# Side-chain edits in a minibinder against bacterial endonuclease III

A tryptophan on a helix near the C-terminus marked the binding site on bacterial endonuclease III, a DNA repair enzyme. A 94-residue helical minibinder was edited against this site. All structures and binding effects described here were computed, and none was measured.

Target sequence: MASKKKQVSAPRPPSPKVKERAAQVVQRLSRAIPDPHVELHFENPWQLLVAVILSAQSTDRMVNSVMPKLLEKWPDARALAAAPQEEVEVVIKSTGFFRNKAKAIREMSRILVERFDGQVPKTMEEMLELPGVARKTANVVLGVAYKVAAGIPVDTHAMRVSQRLGLTRHTDPVKIEAALCALFPQREWTRMGHRFVLHGRHVCTARAPRCRQCPLNEICPSAMEEPEGTWQARADAEAREMESRAEPFHRAG

Starting binder: QRLSLAERIERLLEAARREFEDMFESGGAREWYESFGFPPRDRDDVRRERERNRDRDRDRNREYDRRMEEEFEALIDWRFRQDLRELLRAEERR

Here is the predicted structure of the unmutated complex.
Amino acid sequence: MASKKKQVSAPRPPSPKVKERAAQVVQRLSRAIPDPHVELHFENPWQLLVAVILSAQSTDRMVNSVMPKLLEKWPDARALAAAPQEEVEVVIKSTGFFRNKAKAIREMSRILVERFDGQVPKTMEEMLELPGVARKTANVVLGVAYKVAAGIPVDTHAMRVSQRLGLTRHTDPVKIEAALCALFPQREWTRMGHRFVLHGRHVCTARAPRCRQCPLNEICPSAMEEPEGTWQARADAEAREMESRAEPFHRAG
Amino acid sequence: QRLSLAERIERLLEAARREFEDMFESGGAREWYESFGFPPRDRDDVRRERERNRDRDRDRNREYDRRMEEEFEALIDWRFRQDLRELLRAEERR
């Protein structure tokens, strides 16, 4: 962990043009995705935290199918903390990466019992003390279960969408979160994180983004129909187009 | 040594290719991808799955690697486009 990282100079404030685009992004995505709720089922913050951990590299549908089975055997943090690793693995296997996930939810639950009276804490600092809980997970749980907008949940979908929209150039999730928080009103943080995830998953995909169907098309600096192929093929096509435009006669007036 | 515009674009493309290859060979792309997610895959789990050499665990590992590659490719593509736009703007000012 880089706990002794040197302070860098303060980030530059976003330009008026970027602020204006950010406001339009909020308007258009709120209209397109008016109620961006997590599809995960839960009755309390601990259940949500377990579900969010299980949802990594999986689907909400898959996690929702597993959670009732898990809760039948281990209905709270105290029970899950004491659960045998191999039994938890069997129950959550279909979510994938189940050995690390089983380890994480058992250890997280143990720490809740030992240090937090079995309750999920309400601050970012305390949430980050839990093993397997990154800022994205903490922001989701705090925002959804406690209505605490501590930040914007950032995953790779949020990174890709925000970069393509010209809202940030950062590739580090902590810096991306900070840049987005400076652009959006705090009351929108939790919902905008969810909107970026949904938008990136279904419209602004990594390969072949659906720019024709994108509600942000008119304001997106990256919007265009892309040729099929790899980035190498696109780069080659752009180079050839550039060479065809470089006709020498008439440019010097 | 002056480079033509086409040669400068080709150098940007070569730099993007080199970064893509270097990041995958070093494991840097995996570290970057995992910085967004709930915890990195346990190296022992990956090795044990490979040793079994069958079933759905192999398919899940391929899907994970495919998603990681697609995401990193999209990042490199976006960076290349930014660099290219900047190069073209500089040439228009000349």

The tryptophan, target Trp231, lay against binder helices 1 and 4. Helix 2 reached the surface around target Thr156, and helix 3 faced target Phe97 and Arg99. Each round edited the best binder so far, called the parent sequence, and was compared with it.

## Round 1: Asp77 to Phe

Changing Asp77 to Phe in helix 4 was expected to reduce affinity, and the edit was dropped. The aspartate had rested against target Trp231 and formed a salt bridge with target Arg234. Phenylalanine made no stable contact, so it probably gave up these interactions without replacing them.

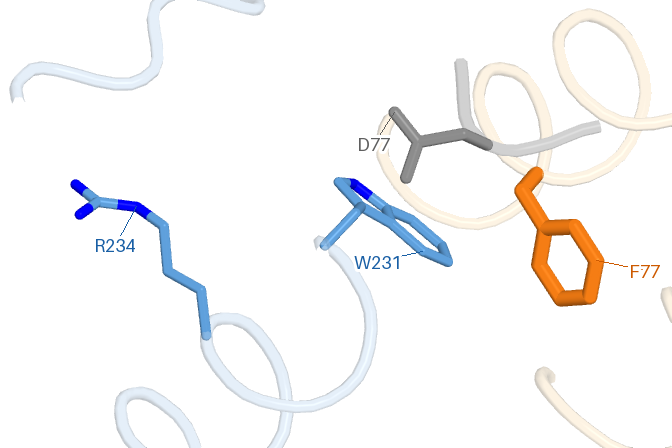
Asp77 to Phe beside target Trp231 and Arg234, with the old side chain gray, the new one orange and target residues blue. In every panel, a dashed line is a polar contact in that particular model; the discussion ignores those that don't recur across predictions.

## Round 2: Leu5 to Trp

With Leu5 to Trp in helix 1, predicted affinity decreased sharply, and the parent sequence stayed. Leucine had only grazed target Met242. The variant could not be placed reliably on the target, so poor accommodation of the bulky indole is only a possible cause.

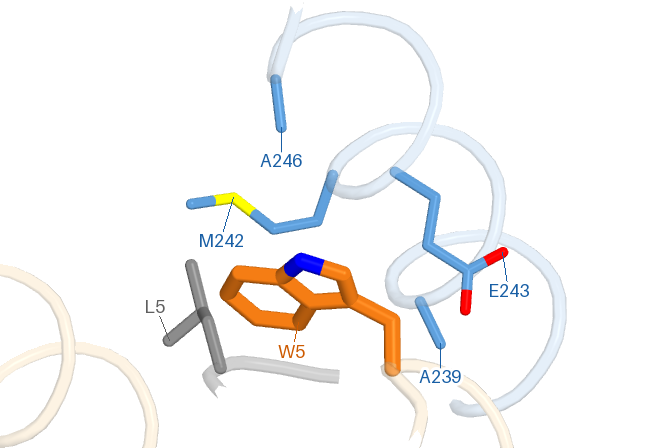
Leu5 to Trp, laid onto the parent's pose, near target Ala239, Met242, Glu243 and Ala246.

## Round 3: Asp45 to Ile

Asp45 to Ile in helix 3 ranked higher and was carried forward. Aspartate had touched target Arg99, whereas isoleucine had no consistent partner. Elsewhere, binder Asp77 gained a hydrogen bond to the backbone of target Trp231. The local contacts did not explain the improvement.

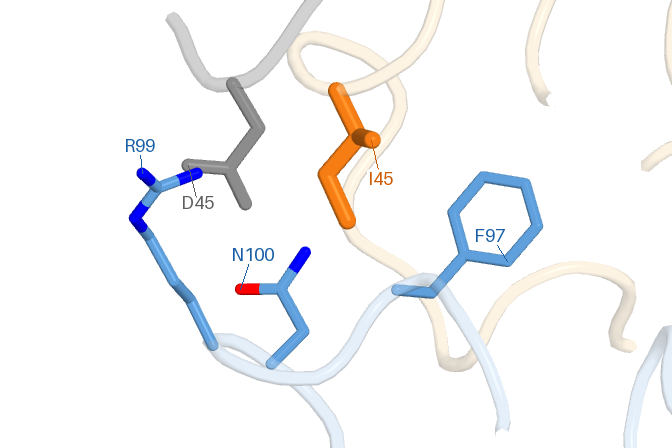
Asp45 to Ile near target Phe97, Arg99 and Asn100.

## Round 4: Arg81 to Val

Arg81 to Val in helix 4 ranked far lower and was discarded. Arginine had lain against target Met224 and Arg234, despite sharing the latter's charge. No dependable binding mode emerged for the variant. Short, branched valine may have lacked the necessary reach or suited the helix poorly.

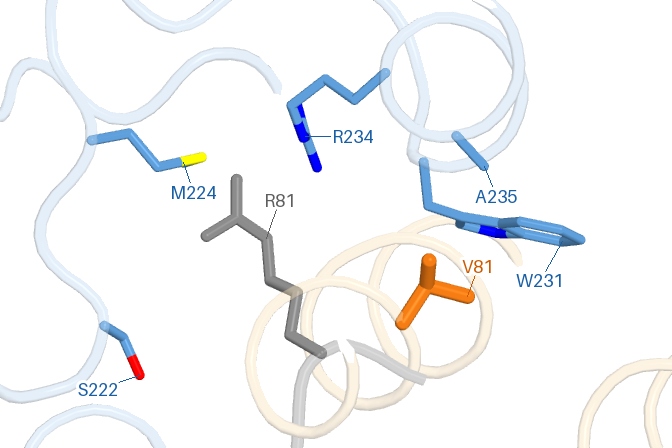
Arg81 to Val, laid onto the parent's pose, near target Ser222, Met224, Trp231, Arg234 and Ala235.

## Round 5: Gly37 to Tyr

Predicted affinity increased with Gly37 to Tyr in helix 2, and the variant became the parent sequence. Glycine had made no lasting contact. Tyrosine fitted against target Ala56, Gln57, Asp155 and Thr156, hydrogen bonding to both the backbone and side chain of Thr156. The binder shifted, and its Tyr33 and Arg67 lost hydrogen bonds to target Gln57. Filling vacant space with a ring bearing a polar tip apparently outweighed those losses.

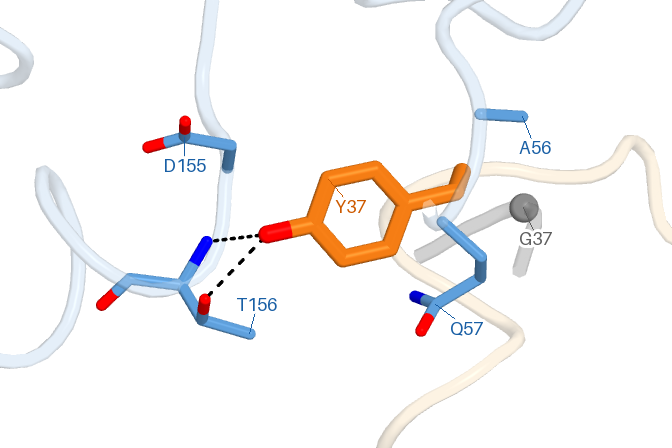
Gly37 to Tyr among target Ala56, Gln57, Asp155 and Thr156.

## Round 6: Asn53 to Asp and Asp77 to Tyr

Together, Asn53 to Asp and Asp77 to Tyr were expected to enhance affinity, and both were kept. In helix 3, Asp53 turned a hydrogen bond with target Arg99 into a salt bridge. In helix 4, Tyr77 gave up the salt bridge to target Arg234 but stayed against that residue and Trp231, and also reached Ala235. Neither edit could be credited alone. The contrast with Phe77 did not establish a role for the hydroxyl, because the surrounding sequence also differed.

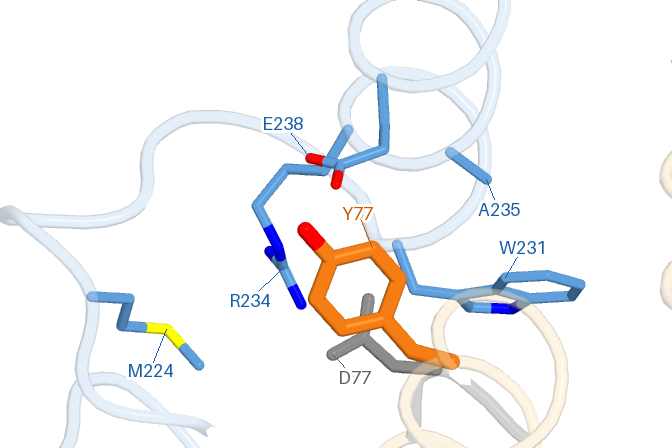
Asp77 to Tyr near target Met224, Trp231, Arg234, Ala235 and Glu238.

## Round 7: Phe20 to Val

Phe20 to Val in helix 1 left predicted affinity essentially unchanged and was not adopted. Both side chains touched target Trp231, suggesting that a smaller hydrophobic group sufficed. Binder Glu70 and Glu73 lost their salt bridges to target Arg207 at no evident net cost.

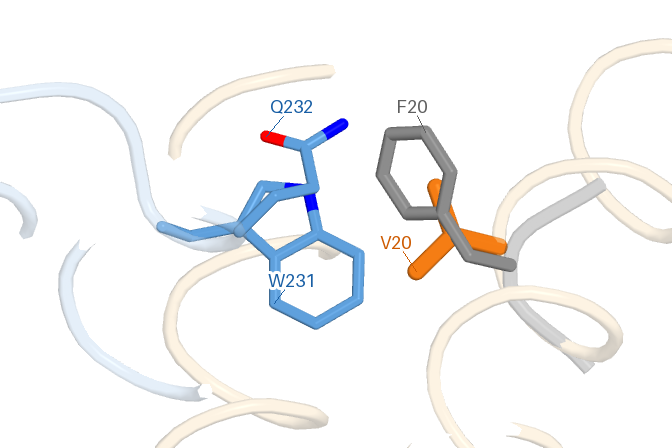
Phe20 to Val beside target Trp231 and Gln232.

## Round 8: Asp42 to Phe and Ala74 to Leu

A large decrease in predicted affinity followed Asp42 to Phe and Ala74 to Leu, so neither was kept. In helix 3, position 42 moved from target Asn100 to Ala104, Pro131 and Gly132. In helix 4, Leu74 met target Ala206, as alanine had. Binder Glu49 lost its salt bridge to target Arg99, and binder Trp78 lost its hold on target Gln163. Either larger side chain might have disturbed the fit.

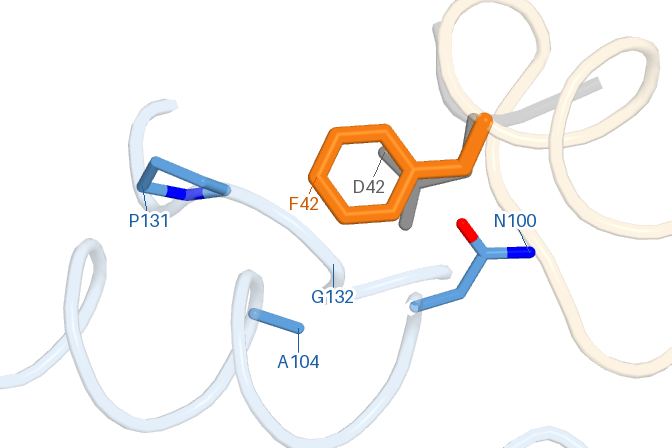
Asp42 to Phe near target Asn100, Ala104, Pro131 and Gly132.

## Round 9: Arg81 to Lys

Arg81 to Lys ranked about level with the parent sequence, which was retained. By this stage, arginine formed a salt bridge with target Glu238; lysine touched that residue without bridging. Taken with the valine result, this suggested that a long, basic side chain mattered more than that particular ion pair.

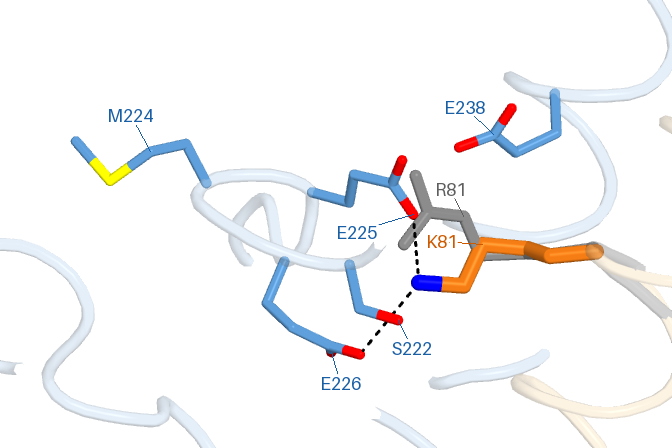
Arg81 to Lys near target Ser222, Met224, Glu225, Glu226 and Glu238.

## Round 10: Arg17 to Tyr

Little change in affinity was predicted for Arg17 to Tyr in helix 1, and arginine stayed. A salt bridge to target Asp236 gave way to contacts with target Trp231 and Gln232, including a hydrogen bond to the Gln232 backbone. The two arrangements appeared comparable in value.

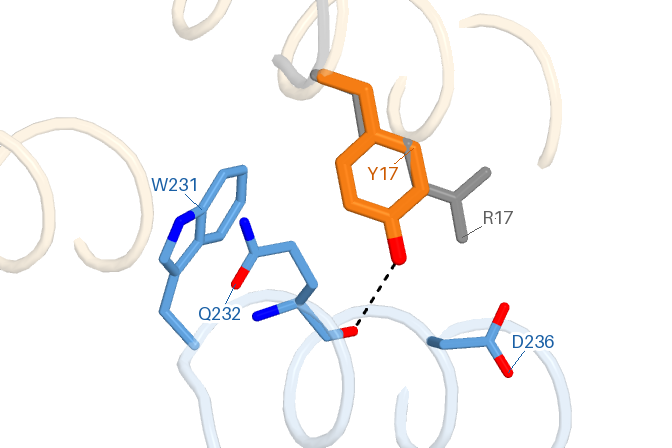
Arg17 to Tyr near target Trp231, Gln232 and Asp236.

## Round 11: Leu13 to Lys and Asp83 to Ala

Combining Leu13 to Lys with Asp83 to Ala barely moved the ranking, and the pair was set aside. In helix 1, Lys13 lost leucine's contact with target Ala235 but formed a salt bridge to target Asp236, while binder Arg17 lost its own. In helix 4, Ala83 forfeited a salt bridge to target Arg169. Opposing effects may have cancelled.

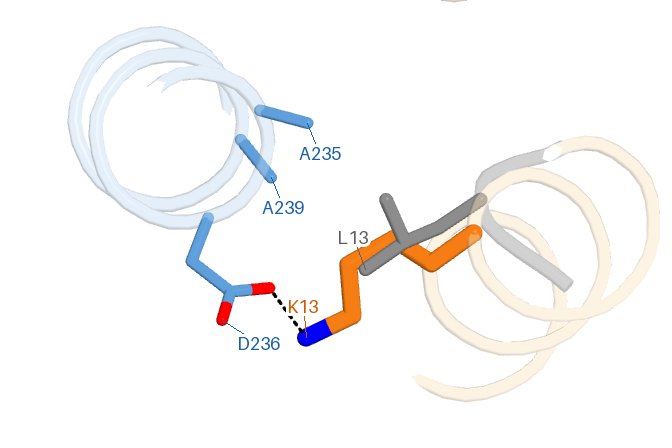
Leu13 to Lys near target Ala235, Asp236 and Ala239.

## Round 12: Arg41 to Asp

Predicted affinity held steady with Arg41 to Asp in helix 3, and the parent sequence stood. Arginine had hydrogen bonded to the backbone of target Glu129, while aspartate only brushed target Lys4. Tolerance of a charge reversal suggested that this position contributed little.

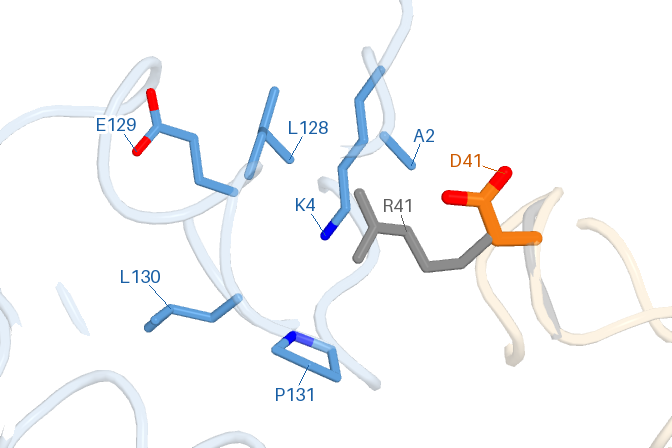
Arg41 to Asp near target Ala2, Lys4, Leu128, Glu129, Leu130 and Pro131.

## Round 13: Gln82 to Tyr

Gln82 to Tyr in helix 4 was expected to have little effect on affinity and was not kept. Glutamine had made glancing contact with target Arg169 and Ser222. Tyrosine settled against Arg169, a common pairing for an aromatic ring, but the fuller contact brought no clear benefit.

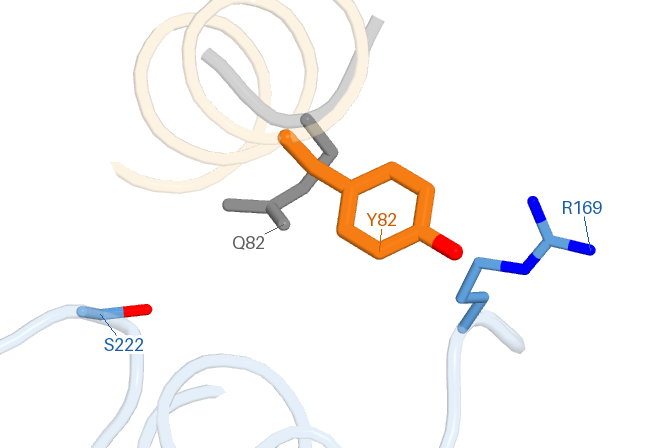
Gln82 to Tyr beside target Arg169 and Ser222.

## Round 14: Phe80 to Tyr

The ranking was much the same after Phe80 to Tyr in helix 4, so phenylalanine remained. Both rings rested on target Ala235, and the added hydroxyl found no hydrogen-bonding partner on the target.

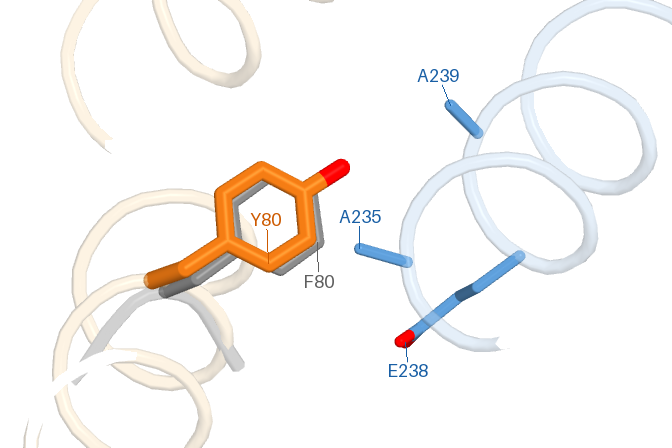
Phe80 to Tyr near target Ala235, Glu238 and Ala239.

## Round 15: Ser4 to Gln and Glu73 to Leu

Ser4 to Gln with Glu73 to Leu decreased predicted affinity, and both were dropped. Position 4, in the N-terminal loop, had no stable target contact in either form. In helix 4, Leu73 lost glutamate's salt bridge to target Arg207 and its contact with target Trp231. Binder Ile9 and Leu13 also lost contacts. Position 73 was the likelier cause, though it was not tested alone, and round 7 suggested that the salt bridge was not the whole explanation.

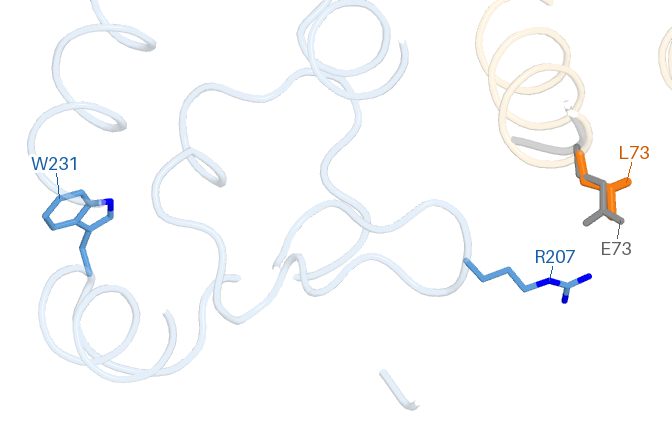
Glu73 to Leu beside target Arg207 and Trp231.

## The resulting design and what the predictions favored

The best design came from round 6 and carried Gly37 to Tyr, Asp45 to Ile, Asn53 to Asp and Asp77 to Tyr. It ranked far higher than the starting binder, and its interface was modelled with confidence.

Final binder: QRLSLAERIERLLEAARREFEDMFESGGAREWYESFYFPPRDRDIVRRERERDRDRDRDRNREYDRRMEEEFEALIYWRFRQDLRELLRAEERR

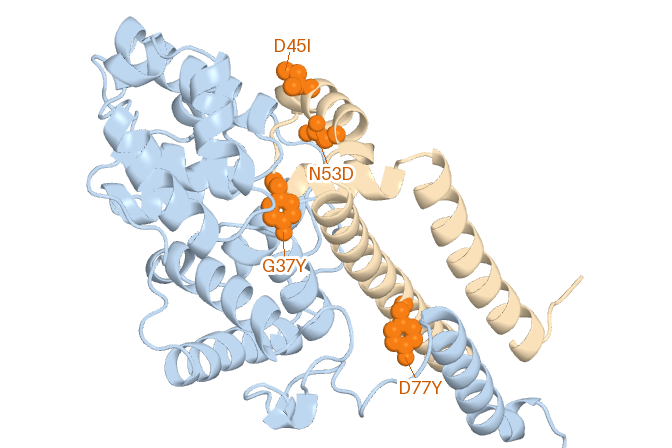
The final complex, with the target pale blue, the binder pale orange and side chains that differ from the start as orange spheres.

Around target Thr156, the predictions favored an aromatic cluster, with binder Tyr37 adding hydrogen bonds beside the unedited Trp32, Tyr33 and Phe36. Target Trp231 and Ala235 were covered by largely hydrophobic side chains at binder positions 16, 20, 76, 77 and 80, with some latitude at 20 and 80. Target Arg99 was met by acidic Glu49 and Asp53, although nearby position 45 did better as isoleucine. Position 81 suited a long, basic residue, and glutamate remained the safer choice at 73.

The predictions argued against tryptophan at binder position 5, valine at 81, phenylalanine at 77 in the starting context, and enlarging 42 and 74 together. Exchanging polar contacts at 17, 41 or 82 made little difference. The most clearly explained gain came from filling unused space with a side chain that could both pack and hydrogen bond.